The target was a Sel1 repeat family protein from Jiella, possibly a single domain of it. The binder was a helical minibinder of 93 residues.

Target sequence: MDIQGFLASVENGGAYVEADLLVDLGMRAALGRDGGVDLVSAHMYFNLADRKGAAGAAVYRQDVAQQMTRAEIVQALKAARHWLSLH

Starting binder: MDERERRLEELEELVDRSGGKVDRSTERYLKYEVFVLEMRLRRVEKRRDGGASEDEKARLRARIRAVLELQRRIYRENGDEEGVRELEELIAN

The site on the target was mostly helical. It combined a nonpolar and aromatic patch (Met27, Ala30, Leu31, Phe46, Tyr60, Val64) with charged and polar residues, including Asp20, Asp24, Arg28, Arg33, Asp63 and Gln67. The starting binder faced it mainly with helix 2, and also made contact through helix 4.

Every structure, and every judgment of whether binding rose, fell or held, was computed rather than measured. Each round was compared with the baseline, the best design up to that point.

## Round 1: Y32G

Y32G removed the side chain of binder Tyr32, which rested against target Tyr60 from helix 2. According to the structural model, the edit increased binding, and it entered the baseline.

Gly32 only grazed target Met27 and Tyr60, but its neighbours shifted. Binder Phe35 traded target Val64 for Leu31, and binder Met39 reached target Asp63. Binder Arg42 left target Val37 and gained a hydrogen bond to the target's Leu31 backbone. The bulky ring had probably kept the helix from settling.

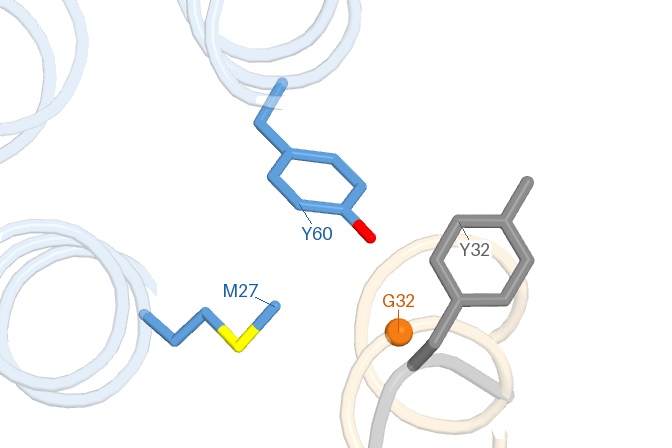
Y32G beside target Met27 and Tyr60, with the old side chain gray, the new one orange and target residues blue. Dashes in these pictures mark polar contacts in a single prediction; the text goes by what most predictions agree on, which may be fewer bonds.

## Round 2: R24L

R24L replaced binder Arg24 in helix 2, which touched target Tyr16 and formed a salt bridge with target Asp20. Modelled in the complex, the variant seemed no different as a binder, and the baseline stayed.

Leu24 made no lasting contact with the target. The lost bridge was apparently dispensable, as exposed ion pairs often are when water competes for both charges.

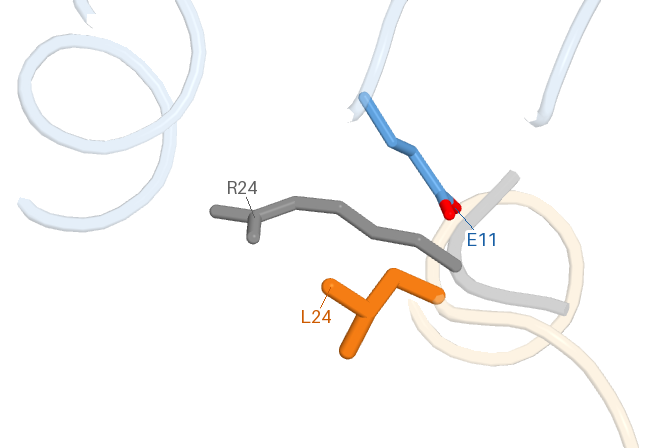
R24L with target Glu11, the old binder superimposed on the new pose.

## Round 3: R42Y

R42Y altered binder Arg42 in helix 2, which hydrogen-bonded to the backbone of target Ala30 and Leu31 and lay against Leu31. With this edit present, the binder's predicted hold loosened sharply, so it was discarded.

Tyr42 found no stable partner. Arginine offers several hydrogen-bond donors on a flexible stem, well suited to backbone carbonyls, and a rigid ring with one hydroxyl presumably could not substitute.

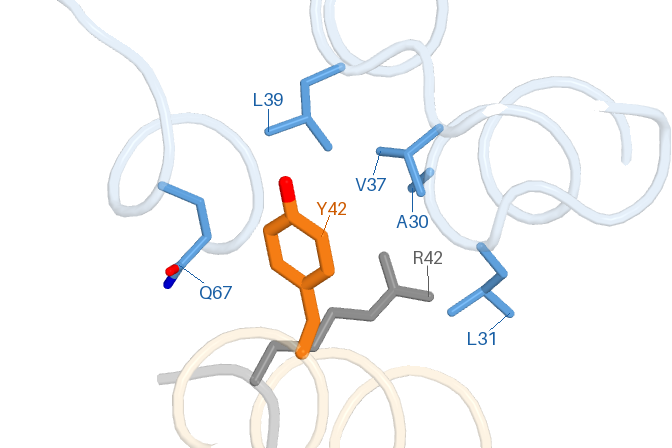
R42Y with target Ala30, Leu31, Val37, Leu39 and Gln67.

## Round 4: F35I

F35I changed binder Phe35, whose ring sat among target Met27, Ala30, Leu31, Phe46 and Tyr60. The variant was predicted to bind far less strongly than the baseline and was dropped.

The complex could not be modelled reliably, leaving no new contacts to interpret. Isoleucine is hydrophobic too, but shorter and branched near the backbone, so it probably could not fill the space the flat ring had occupied.

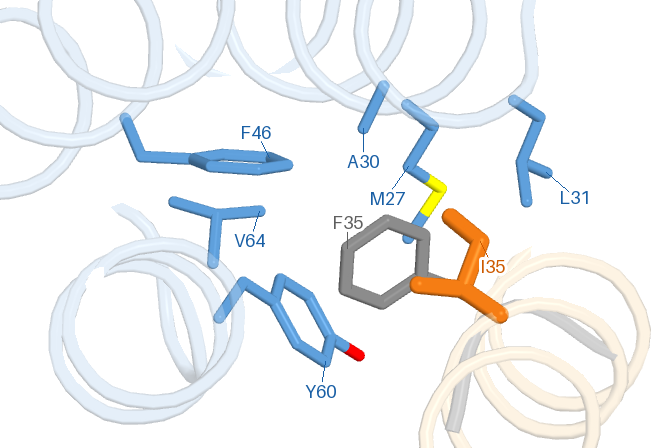
F35I, overlaid on the earlier design's pose, among target Met27, Ala30, Leu31, Phe46, Tyr60 and Val64.

## Round 5: R43N and E86R

R43N replaced binder Arg43 in helix 2, which paired with target Asp63 and touched Gln67. E86R reversed the charge of binder Glu86 in helix 4, the partner of target Arg28. Swapped into the baseline, the edits impaired computed binding and were not kept.

Asn43 still touched target Gln67, but both salt bridges vanished, Arg86 had no partner, and binder Met39 left target Asp63. Poorer charge matching was the likely cause, though neither edit could be blamed individually.

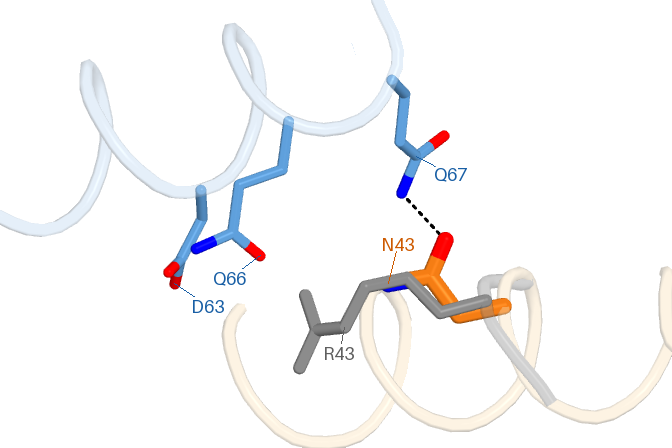
R43N with target Asp63, Gln66 and Gln67.

## Round 6: E38R

E38R reversed the charge of binder Glu38 in helix 2, which lay against target Leu31. Computationally, this binder compared unfavorably with the baseline, and it was set aside.

Arg38 still touched Leu31, and binder Arg43 gained target Gln66. However, binder Arg42 lost its contacts with target Leu31, and binder Glu86 its bridge to target Arg28. A positive charge near target Arg33, which Glu38 had paired with in the starting design, may have unsettled this region.

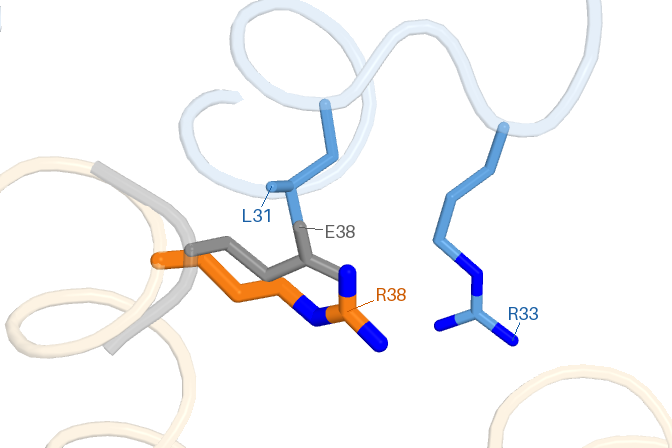
E38R with target Leu31 and Arg33.

## Round 7: R28Y

R28Y replaced binder Arg28 in helix 2, then in a salt bridge with target Asp20. The model indicated decreased binding, so arginine remained.

Tyr28 leaned against Asp20 without the charge to pair with it. The stiff ring apparently gained too little contact to compensate.

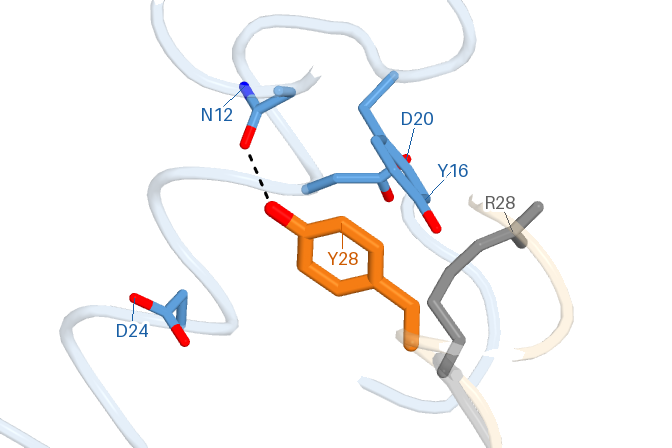
R28Y with target Asn12, Tyr16, Asp20 and Asp24.

## Round 8: S18T and V36L

S18T changed binder Ser18 in helix 1, which made no persistent target contact. V36L lengthened binder Val36 in helix 2, which just brushed target Tyr60. In the modelled complex the variant appeared to be a stronger binder, and both edits joined the baseline.

Thr18 stayed clear of the target, whereas Leu36 reached target Val59, Tyr60 and Asp63. Binder Met39 moved from target Asp63 to Ala30. Leucine's extra reach and good helix propensity offered a plausible explanation, but neither edit was tested alone.

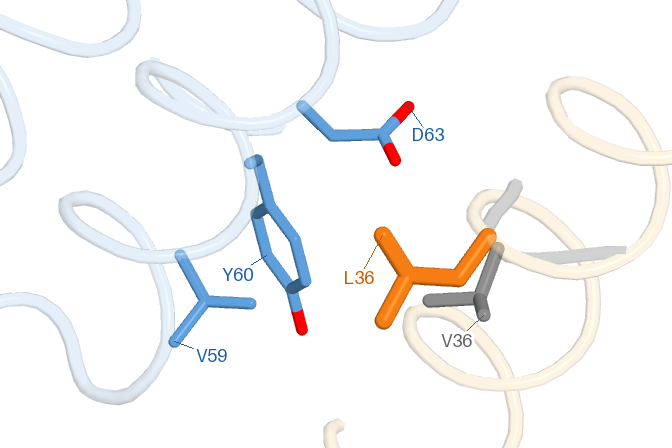
V36L with target Val59, Tyr60 and Asp63.

## Round 9: K31Y

K31Y replaced binder Lys31 in helix 2, which formed a salt bridge with target Asp24 and lay along Met27. Given this edit, the binder's hold was expected to weaken greatly, and it was rejected.

Tyr31 kept the Met27 contact but lost the bridge. Lysine probably suited this spot because its carbon chain could meet the methionine while its charged tip met the aspartate.

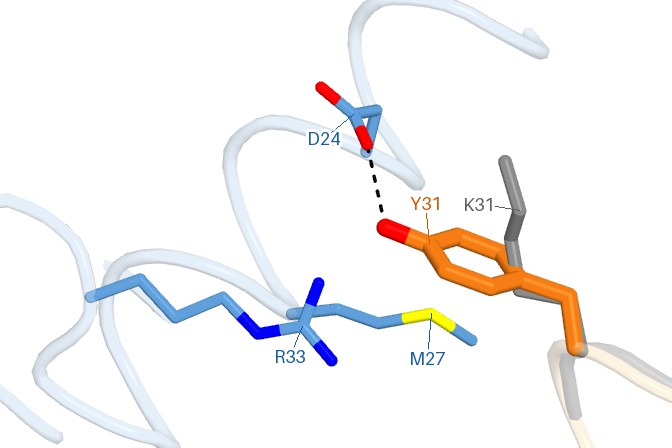
K31Y with target Asp24, Met27 and Arg33.

## Round 10: M39H

M39H changed binder Met39 in helix 2, which touched target Ala30. Predicted binding fell far below that of the baseline, which was retained.

No trustworthy pose emerged. Methionine is nonpolar and flexible, and it had adjusted as neighbouring residues changed. A rigid, polar imidazole may have been a poor fit for the same space.

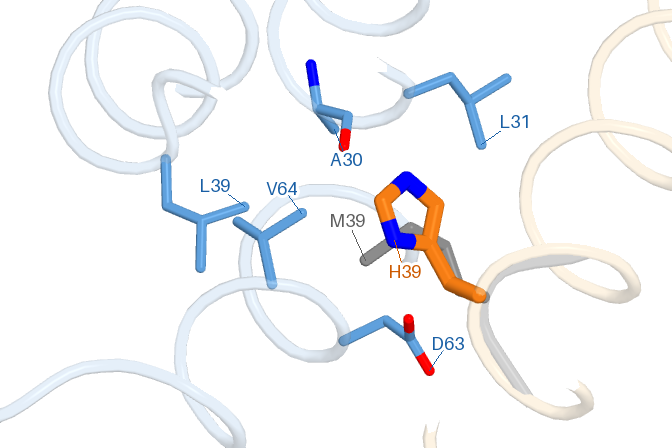
M39H, overlaid on the earlier design's pose, with target Ala30, Leu31, Leu39, Asp63 and Val64.

## Round 11: R28M

R28M returned to binder Arg28, which both rested against target Asp20 and paired with its charge. Introduced into the baseline, the edit left computed binding about the same and was not adopted.

Met28 touched target Asp20 and Val23. Unlike tyrosine, this flexible chain reached the valine, and the nonpolar contact may have offset the lost salt bridge.

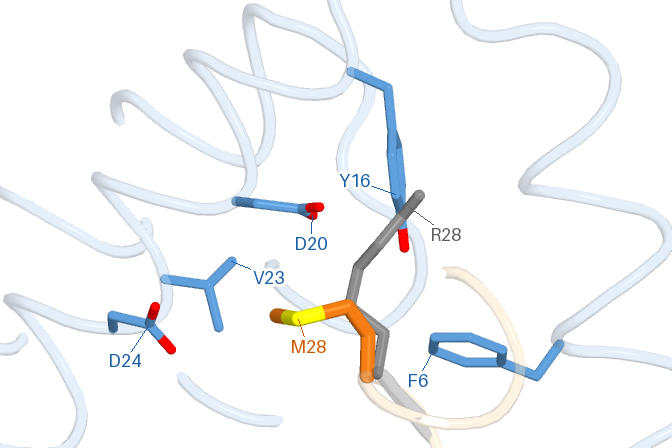
R28M with target Phe6, Tyr16, Asp20, Val23 and Asp24, the old binder superimposed on the new pose.

## Round 12: G32D

G32D added a side chain at binder Gly32, which only skimmed target Met27 and Tyr60. In the calculations, this binder compared favorably with the baseline and replaced it.

Asp32 hydrogen-bonded to target Tyr60, and binder Arg42 gained a hydrogen bond to target Gln67. Binder Met39 returned from target Ala30 to Asp63, while binder Leu36 lost target Val59 and Asp63. A short side chain could apparently engage Tyr60 without the crowding attributed to the original tyrosine.

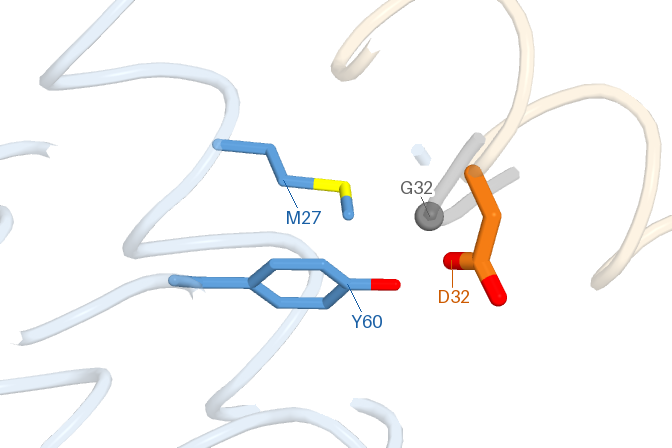
G32D with target Met27 and Tyr60.

## Round 13: R28Q

R28Q neutralized binder Arg28, whose salt bridge in this baseline went to target Asp24. According to the model, the edit greatly decreased binding, and it was discarded.

Gln28 made no sustained target contact. It seemingly offered neither arginine's charge nor the nonpolar contact methionine had supplied, although methionine had been tested in an earlier baseline.

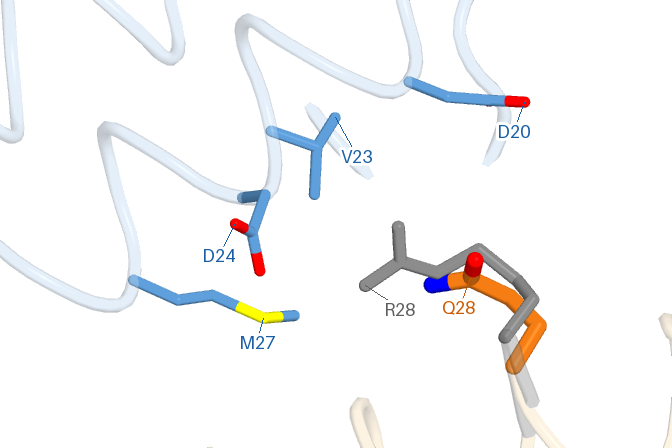
R28Q with target Asp20, Val23, Asp24 and Met27.

## Round 14: E82D

E82D shortened binder Glu82 in helix 4, which had no regular contact with the target. The modelled variant seemed to bind much as before, so the baseline stood.

Asp82 did not engage the target either. Keeping the same charge outside the interface presumably left little to change.

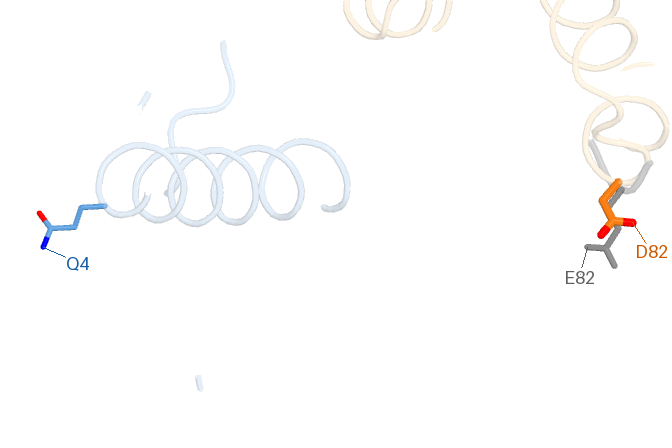
E82D with target Gln4.

## Round 15: D32T

D32T replaced binder Asp32, the hydrogen-bond partner of target Tyr60. With threonine present, the predicted hold remained about level, and Asp32 was kept.

Thr32 nestled against target Met27 and Tyr60. Binder Arg28 gained contact with target Val23 and a hydrogen bond to the target's Asp20 backbone, while binder Phe35 regained target Val64. These contacts may have balanced the lost bond, suggesting that small size mattered more than charge at position 32.

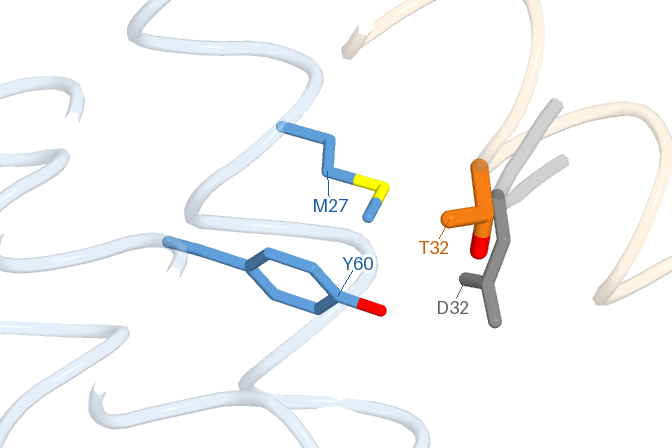
D32T with target Met27 and Tyr60.

## Round 16: R28Q and D32G

R28Q and D32G together removed binder Arg28, paired with target Asp24, and binder Asp32, bonded to target Tyr60. The variant was computed to bind less strongly than the baseline and was dropped.

Gln28 touched target Asp20, and Gly32 had only marginal contact. Binder Arg24, Lys31 and Leu36 gained target Tyr16, Met27 and Val59, respectively. Binder Met39 lost target Asp63, and binder Arg42 lost its hydrogen bonds to target Ala30 and Gln67. The predicted decline was milder than with R28Q alone, perhaps because glycine let the helix resettle.

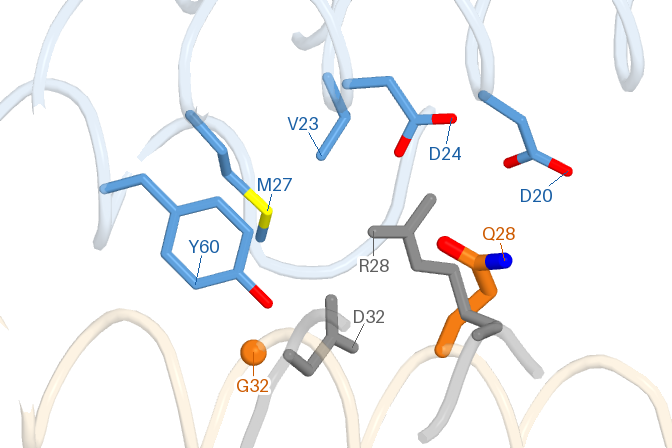
R28Q and D32G with target Asp20, Val23, Asp24, Met27 and Tyr60.

## Round 17: R28Q and R48G

R28Q again removed the bridge from binder Arg28 to target Asp24, while R48G changed a binder loop residue that did not engage the target. Placed in the baseline, the pair severely impaired predicted binding and was rejected.

Neither new residue held a target contact, and binder Arg42 lost its hydrogen bond to target Gln67. R28Q alone had produced a similarly large decline, so there was no clear sign of what R48G contributed.

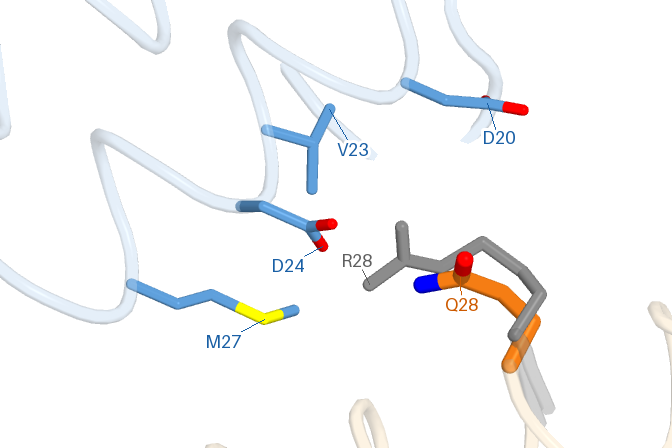
R28Q with target Asp20, Val23, Asp24 and Met27.

## What the target wanted

The best design was that of round 12, which differed from the start by S18T, Y32D and V36L. Its interface was modelled with confidence, and it was predicted to bind far better than the starting binder.

Final binder: MDERERRLEELEELVDRTGGKVDRSTERYLKDEVFLLEMRLRRVEKRRDGGASEDEKARLRARIRAVLELQRRIYRENGDEEGVRELEELIAN

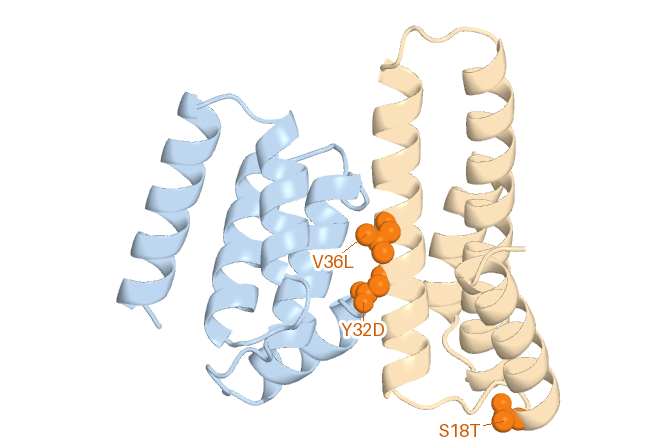
The whole final complex, with the target pale blue, the binder pale orange and the side chains that differ from the start as orange spheres.

The predictions favored an interface carried by binder helix 2, with the aromatic Phe35 in the target's nonpolar patch, a flexible Met39 nearby, and Arg42 donating hydrogen bonds to the target's Ala30 backbone and Gln67. Facing target Tyr60, binder position 32 did best with a small side chain, aspartate or threonine. Leu36 was favored in combination with Thr18.

They also favored matched charges. Binder Lys31 and Arg28 met target Asp24, although methionine could stand in at 28 in an earlier baseline. Binder Arg43 and Glu86, tested only together, paired with target Asp63 and Arg28. Binder positions 24 and 82 tolerated the edits tried.

The choices to avoid in the binder, according to the predictions, were tyrosine at 28, 31, 32 or 42, glutamine at 28, isoleucine at 35, arginine at 38 and histidine at 39.